The target is a toxin from Arthrobacter terrae, possibly a single domain of it. Its site spans a strand from L through proline with loops on either side, part of a second strand, and a helix near the chain's end. The binder is a nanobody of 126 residues, numbered sequentially rather than by an antibody scheme.

Target sequence: MIGRSAPKHGISSVDGIEAATWPLVSVPLDADDPRRFLRLGFDAQGRLLELVVLVRDDGSEELINAMRCRPQYSGMLG

Starting binder: QVQLVESGGGPVEAGGSLRLSCAASGRTSSIYFMAWFRQAPGKEREFLSVLSWRGDFTSIADSVKGRFTMSRDPAKITVYLQMNGLKPEDTAVYYCAASNRGEIISRYSEEDFDDWGQGTQVTVSS

Backbone model:
């Protein structure tokens, strides 16, 4: 479950949360203590979004960034 | 199945450098991530670095950041670990690993990777 989000780059929190909840890609950003995740997913409008999700120790998640996916990461979808 | 073969290990003096290679063969189209781990005597395997096979994602453990760099050969199914400023505490068997579980990883642990090489020994003398 993803809680409160911070709207960024013209992406609504609803659209960001949809994409982050059903990700096609989810990988830890920090190698040693994986709390921040890079996620890629589609929003309800069909846009591919790049997201950062914070996963807390209790398992709760917060969307802390959302933007249209940058070219460097979109290749991960193959 | 993916077969992984590490090479490039050996003895090296403190302060020196080594470049490890890992060549993949077999069902390589199933690879999503490749990673380097190491295991020192009496310790558990330690994650060092990961690279996505598609796209430009990489990550590296804080303990080796600035000294180790992971890269890939764009023409081959091969990854490298460039190790600079080596210290005696870097002495370990270094393993290459591959994940075929899609693009979802919850943490960078042994359980996230499906195929492993036999390892290459790096011994750093003081």

All structures and outcomes here are computed, not measured, and real binding may differ. Initially, the binder's CDR3 runs along the target's V25–P28, while CDR2 meets L29 and the patch of V27, L38, Y73 and M76. Each round modifies the working design, the best so far.

What happens with E103V in the binder's CDR3? Predicted binding is much weaker. The glutamate rested against the target's V25 and formed a backbone hydrogen bond with S26. Valine might seem a natural partner for V25, but the variant cannot be placed reliably.

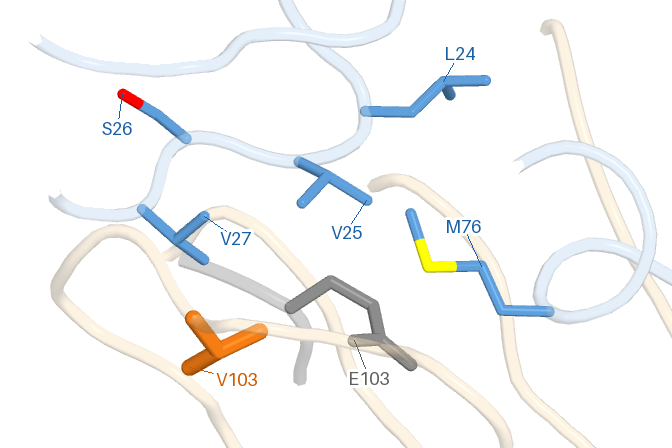
E103V near the target's V25 and S26, with the old side chain gray, the new one orange and target residues blue. The close-ups each come from a single predicted structure, whose polar contacts are dashed; the text goes by what most predictions agree on, which may be fewer bonds.

How does the neighboring I104F fare? It is expected to hurt badly. Isoleucine lay against the target's V25 and S26. With the larger ring no dependable pose emerges, so the cause is uncertain.

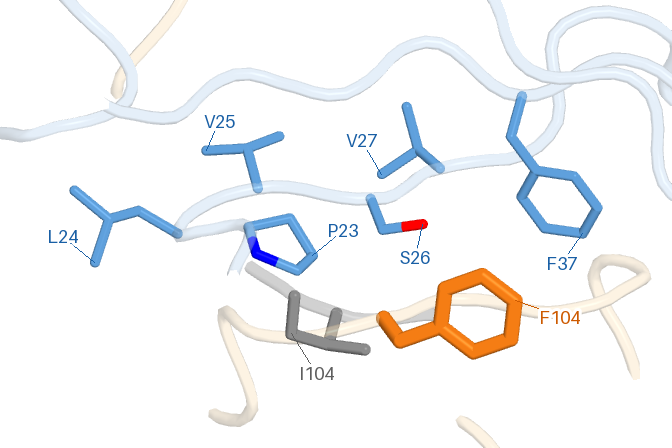
I104F overlaid on the earlier pose, beside the target's P23–V27 and F37.

What about E103L with S106D? The pair is predicted to be very damaging. It replaces the glutamate beside the target's V25 and puts a charge where serine grazed P28, P34 and F37. The binding mode becomes uncertain, and neither replacement can be blamed alone.

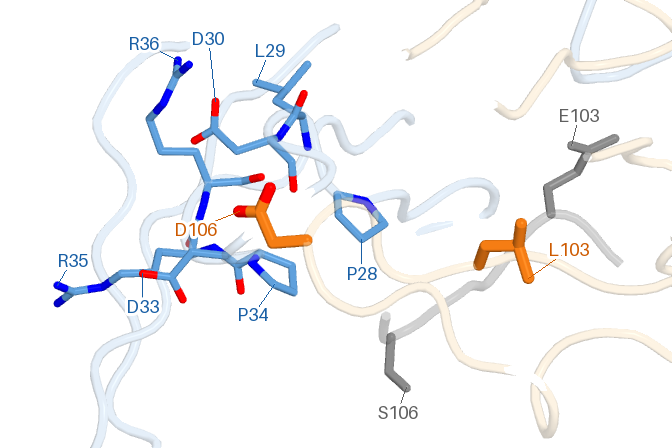
E103L and S106D overlaid on the earlier pose, with the target's P28–D30 and D33–R36.

What does S59L do in CDR2? It is expected to enhance affinity greatly. Serine made a hydrogen bond to the backbone of the target's L29, whereas leucine packs against L29 and A31. The binder's D62 loses its backbone hydrogen bond to D32, and its Y108 leaves A31, but burying nonpolar surface apparently outweighs these losses. S59L enters the working design.

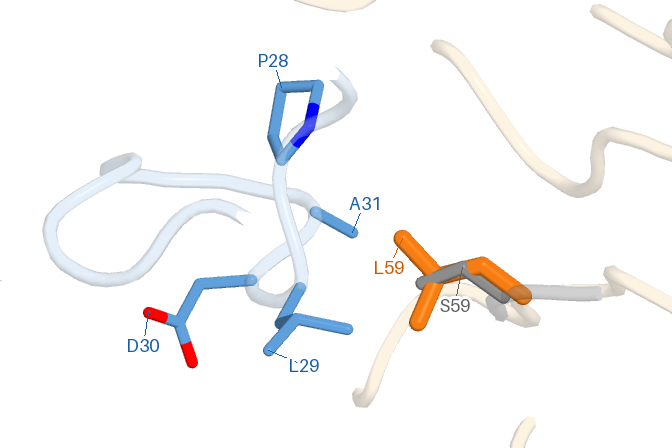
S59L beside the target's P28–A31.

And E103R together with R107F? Predicted binding falls sharply. One replacement reverses the charge beside the target's V25, and the other exchanges the arginine lying on P34 for an aromatic ring. No trustworthy structure shows which matters.

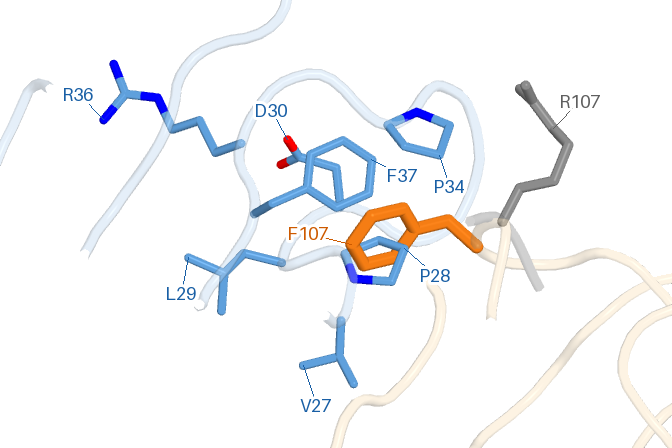
R107F overlaid on the earlier pose, near the target's P28, P34 and F37.

How does E103V behave with L59 present? It is expected to reduce affinity greatly. Valine still touches the target's V25, but the backbone hydrogen bond to S26 disappears, as does the contact of the binder's R54 with M76. Since valine has the same backbone groups, the side chain may influence how the loop sits.

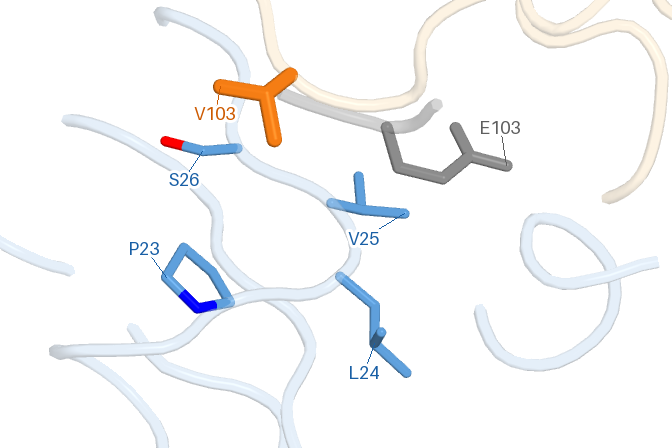
E103V with the old binder overlaid on the new pose, beside the target's P23–S26.

What follows from Y108F in CDR3? It is predicted to be highly damaging. Tyrosine both leaned on the target's P28 and hydrogen-bonded to its backbone. Phenylalanine lacks the hydroxyl, which this design may depend on, although the variant's position is unresolved.

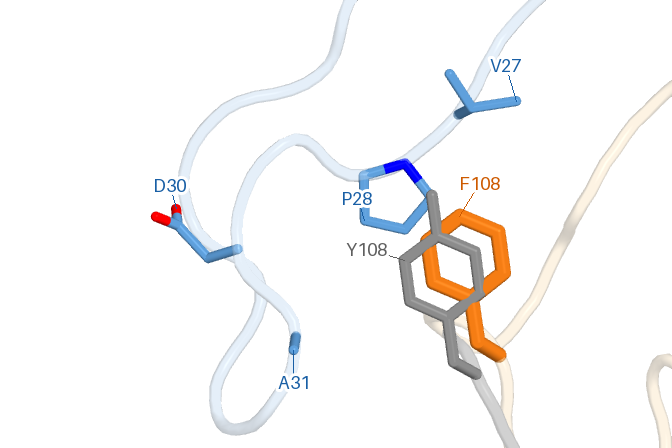
Y108F overlaid on the earlier pose, near the target's V27, P28, D30 and A31.

What if I104F and Y108F come together? Predicted binding is far weaker. The pair enlarges the side chain on the target's V25 and S26 and removes the hydroxyl at P28, and no credible arrangement results.

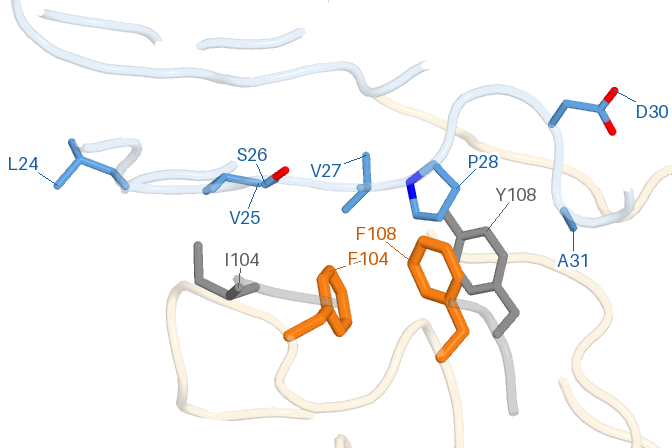
I104F and Y108F with the target's L24–P28, D30 and A31.

How about F33M in CDR1 with S52I in CDR2? They are expected to help. The binder's F33 touched V27 and M76, while methionine makes no lasting contact. Isoleucine takes over from serine against M76, plausibly a better match for that greasy side chain. The binder's Y32 now packs on M76 and hydrogen-bonds to its backbone, and R54 shifts from M76 to G75. In CDR3, E103 leaves V25 and Y108 loses its hydrogen bond to P28. Both replacements are kept, and their contributions cannot be separated.

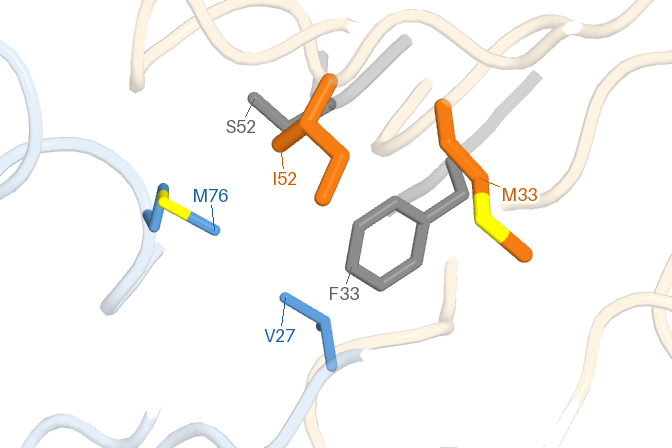
F33M and S52I beside the target's V27 and M76.

What comes of L59S with E103I? They are expected to hurt severely. The binder gives up a leucine that by now covers the target's P28–A31, along with the glutamate paired with S26. Either could explain why the complex is no longer well defined.

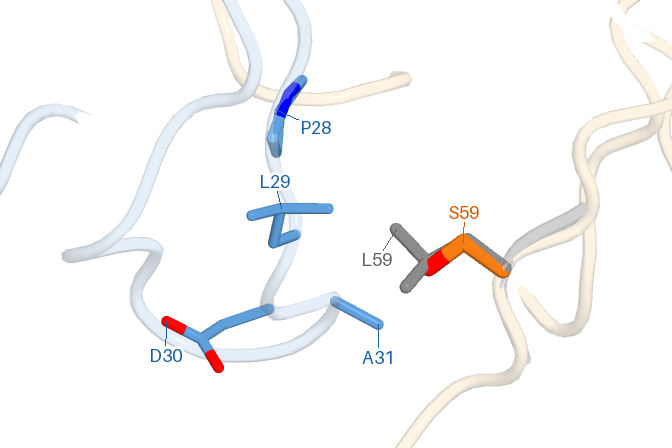
L59S overlaid on the earlier pose, beside the target's P28–A31.

What do I104F and Y108F do in the present working design? They are predicted to be advantageous, and both are carried forward. Isoleucine spanned the target's P23–S26, and phenylalanine covers P23–V25. F108 keeps the contact with P28, and the binder's E103 returns to V25. This same pair fared poorly before F33M and S52I, so context matters. Perhaps the tyrosine hydroxyl became dispensable once its hydrogen bond had gone.

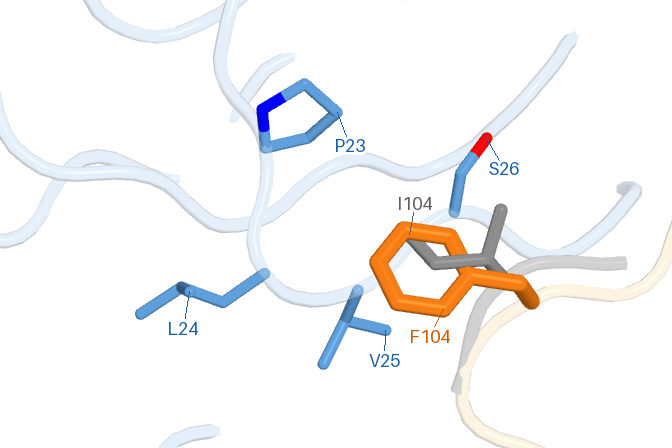
I104F beside the target's P23–S26.

What is the effect of F104W with S106K? Predicted binding is weaker. Tryptophan touches the target's P23 and S26 but gives up L24 and V25, while lysine, like serine, only brushes P28, P34 and F37. A poorer fit of the larger ring is plausible, though the lysine may contribute.

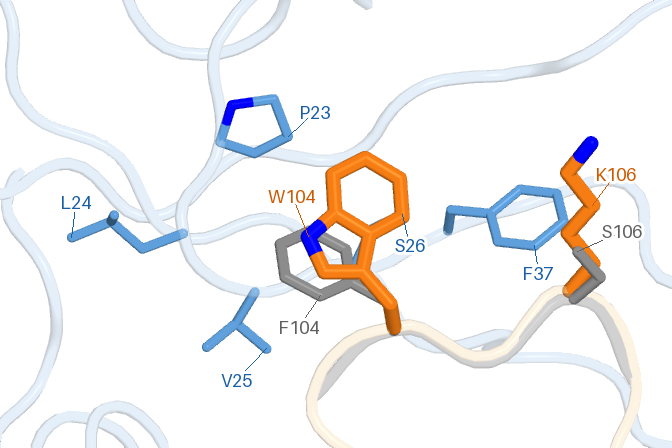
F104W and S106K with the target's P23–S26 and F37.

And F104V with F108G? They are expected to reduce affinity sharply. The rings that covered the target's P23–V25 and P28 are both gone. Lost packing is a reasonable guess, with no reliable pose to confirm it.

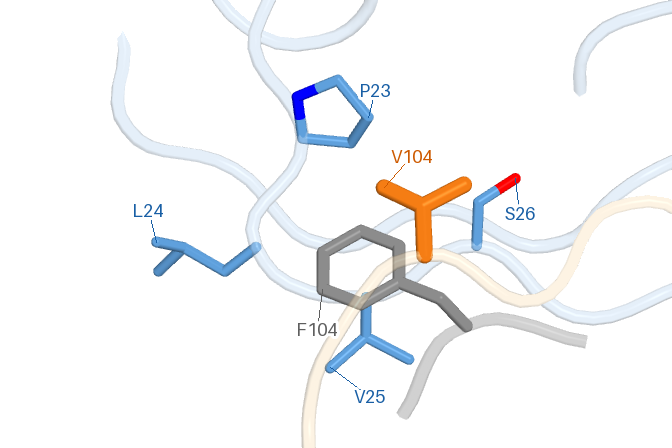
F104V beside the target's P23–S26.

Where do L59G and S106I lead? Predicted binding is much weaker. Glycine offers no side chain to the target's P28–A31, and isoleucine adds bulk near P34 and F37. The variant's placement is doubtful, and the two effects remain entangled.

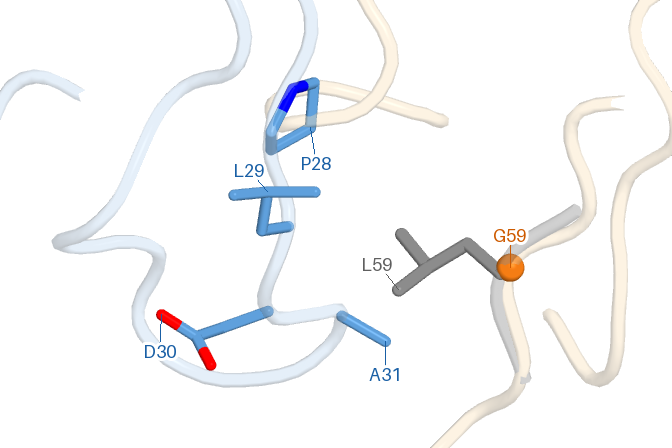
L59G overlaid on the earlier pose, beside the target's P28–A31.

What about F57W with F108M? The combination is predicted to be very damaging. The binder's F57 nestled among V27, L38, Y73 and M76, where tryptophan may be too large, and methionine replaces the ring on P28. Without a convincing structure, either could be responsible.

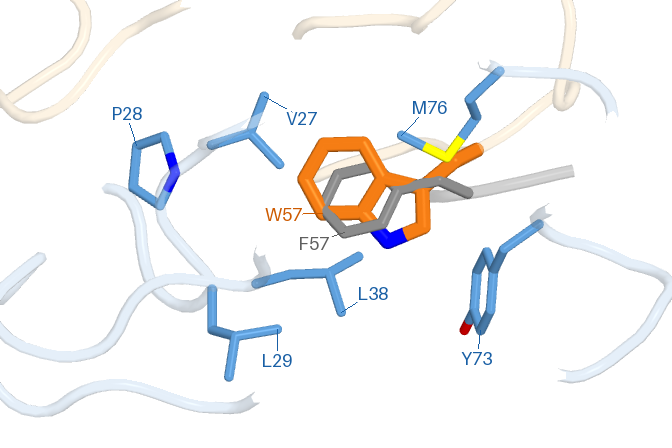
F57W among the target's V27, L38, Y73 and M76.

How does G55Y fare in CDR2? It is expected to hurt greatly. Glycine only skimmed the target's Q72, G75 and M76, and tyrosine leaves the binding mode unsettled. Space may be tight, or the loop may need a backbone shape that glycine adopts most easily.

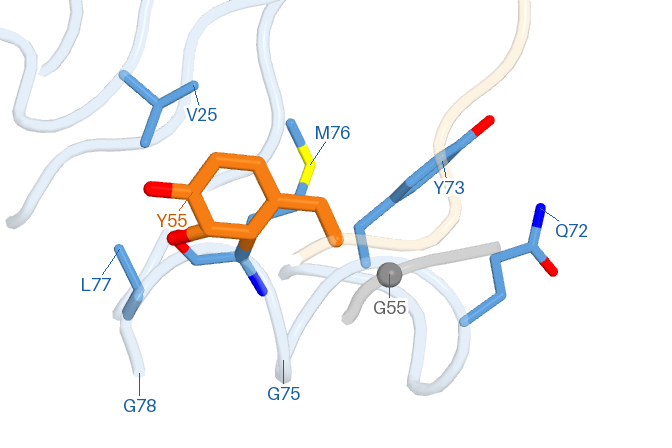
G55Y near the target's Q72, G75 and M76.

What happens with E103T and F108Y? Predicted binding is far weaker. Threonine keeps the backbone hydrogen bond with the target's S26, tyrosine restores the one to P28, and the binder's I52 gains V27. However, both position 103 and F104 lose V25. That packing may matter more than the added hydrogen bond, though the contacts hardly explain so large a drop.

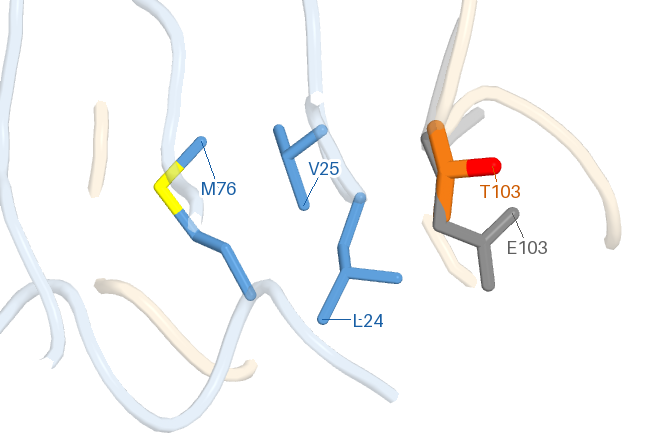
E103T with the target's L24, V25 and M76.

What do S106R and R107D bring? They are expected to reduce affinity greatly. Aspartate replaces the arginine on the target's P34, close to the acidic D32 and D33, while a long side chain replaces the lightly engaged serine. Charge repulsion is possible, but the pose is too uncertain to tell.

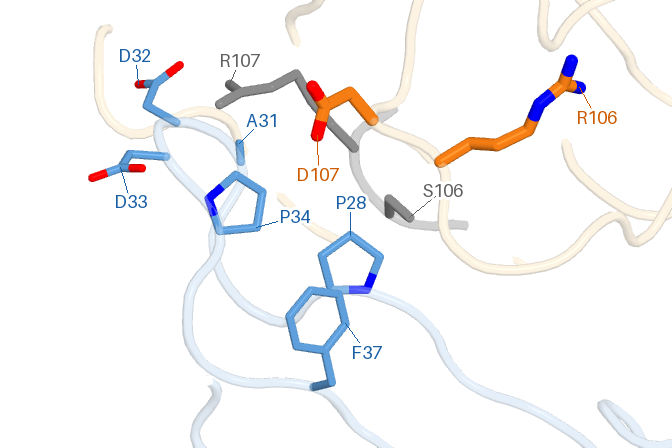
S106R and R107D overlaid on the earlier pose, near the target's P28, A31–P34 and F37.

And G55D with R107P? They are predicted to be severely damaging. The binder loses the glycine near the target's helix and the arginine on P34. Both replacements restrict the backbone and might distort their loops, though no firm pose is available.

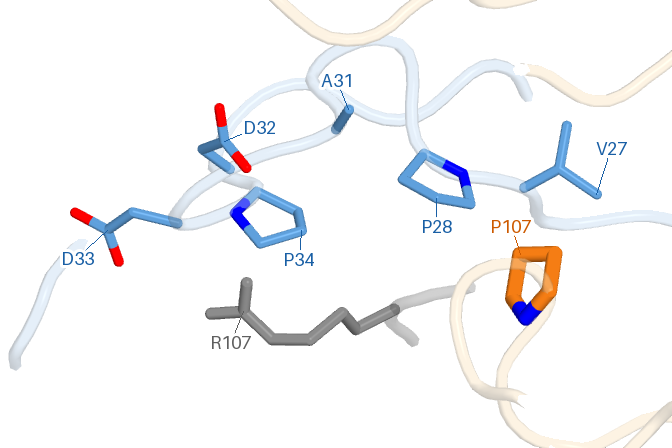
R107P overlaid on the earlier pose, near the target's V27, P28 and A31–P34.

The best design overall carries F33M, S52I, S59L, I104F and Y108F. Its interface is modelled with confidence, and its predicted binding is much stronger than the starting binder's.

Final binder: QVQLVESGGGPVEAGGSLRLSCAASGRTSSIYMMAWFRQAPGKEREFLSVLIWRGDFTLIADSVKGRFTMSRDPAKITVYLQMNGLKPEDTAVYYCAASNRGEFISRFSEEDFDDWGQGTQVTVSS

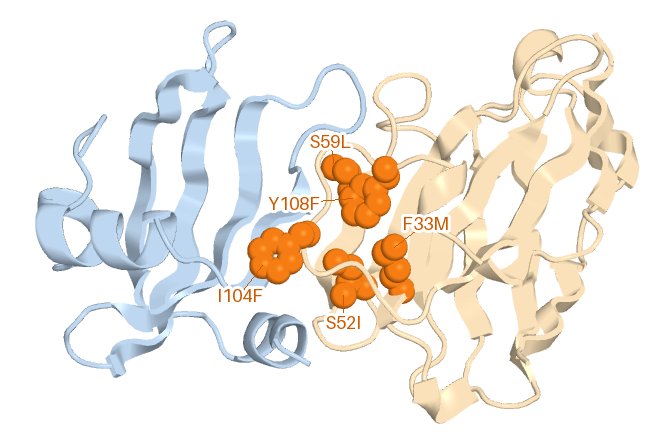
The final complex, with the target pale blue, the binder pale orange and side chains that differ from the start as orange spheres.

For this target, the predictions favor nonpolar packing around a backbone pairing of the binder's E103 and I105 with the target's S26. Leucine at binder position 59, the only gain traced to a single replacement, covers P28–A31, with the framework's F47 also on A31. F57 occupies the patch of V27, L38, Y73 and M76, while Y32 and I52, accompanied by M33, engage M76. In that setting, phenylalanines at 104 and 108 suit P23–V25 and P28.

The predictions also favor keeping glutamate at 103 and glycine at 55. Serine at 106, arginine at 107 and phenylalanine at 57 look best left alone, although they were changed only in pairs. Avoid shrinking the side chains at 59, 104 and 108, be wary of tryptophan at 57 or 104, and judge each replacement within the design that will carry it.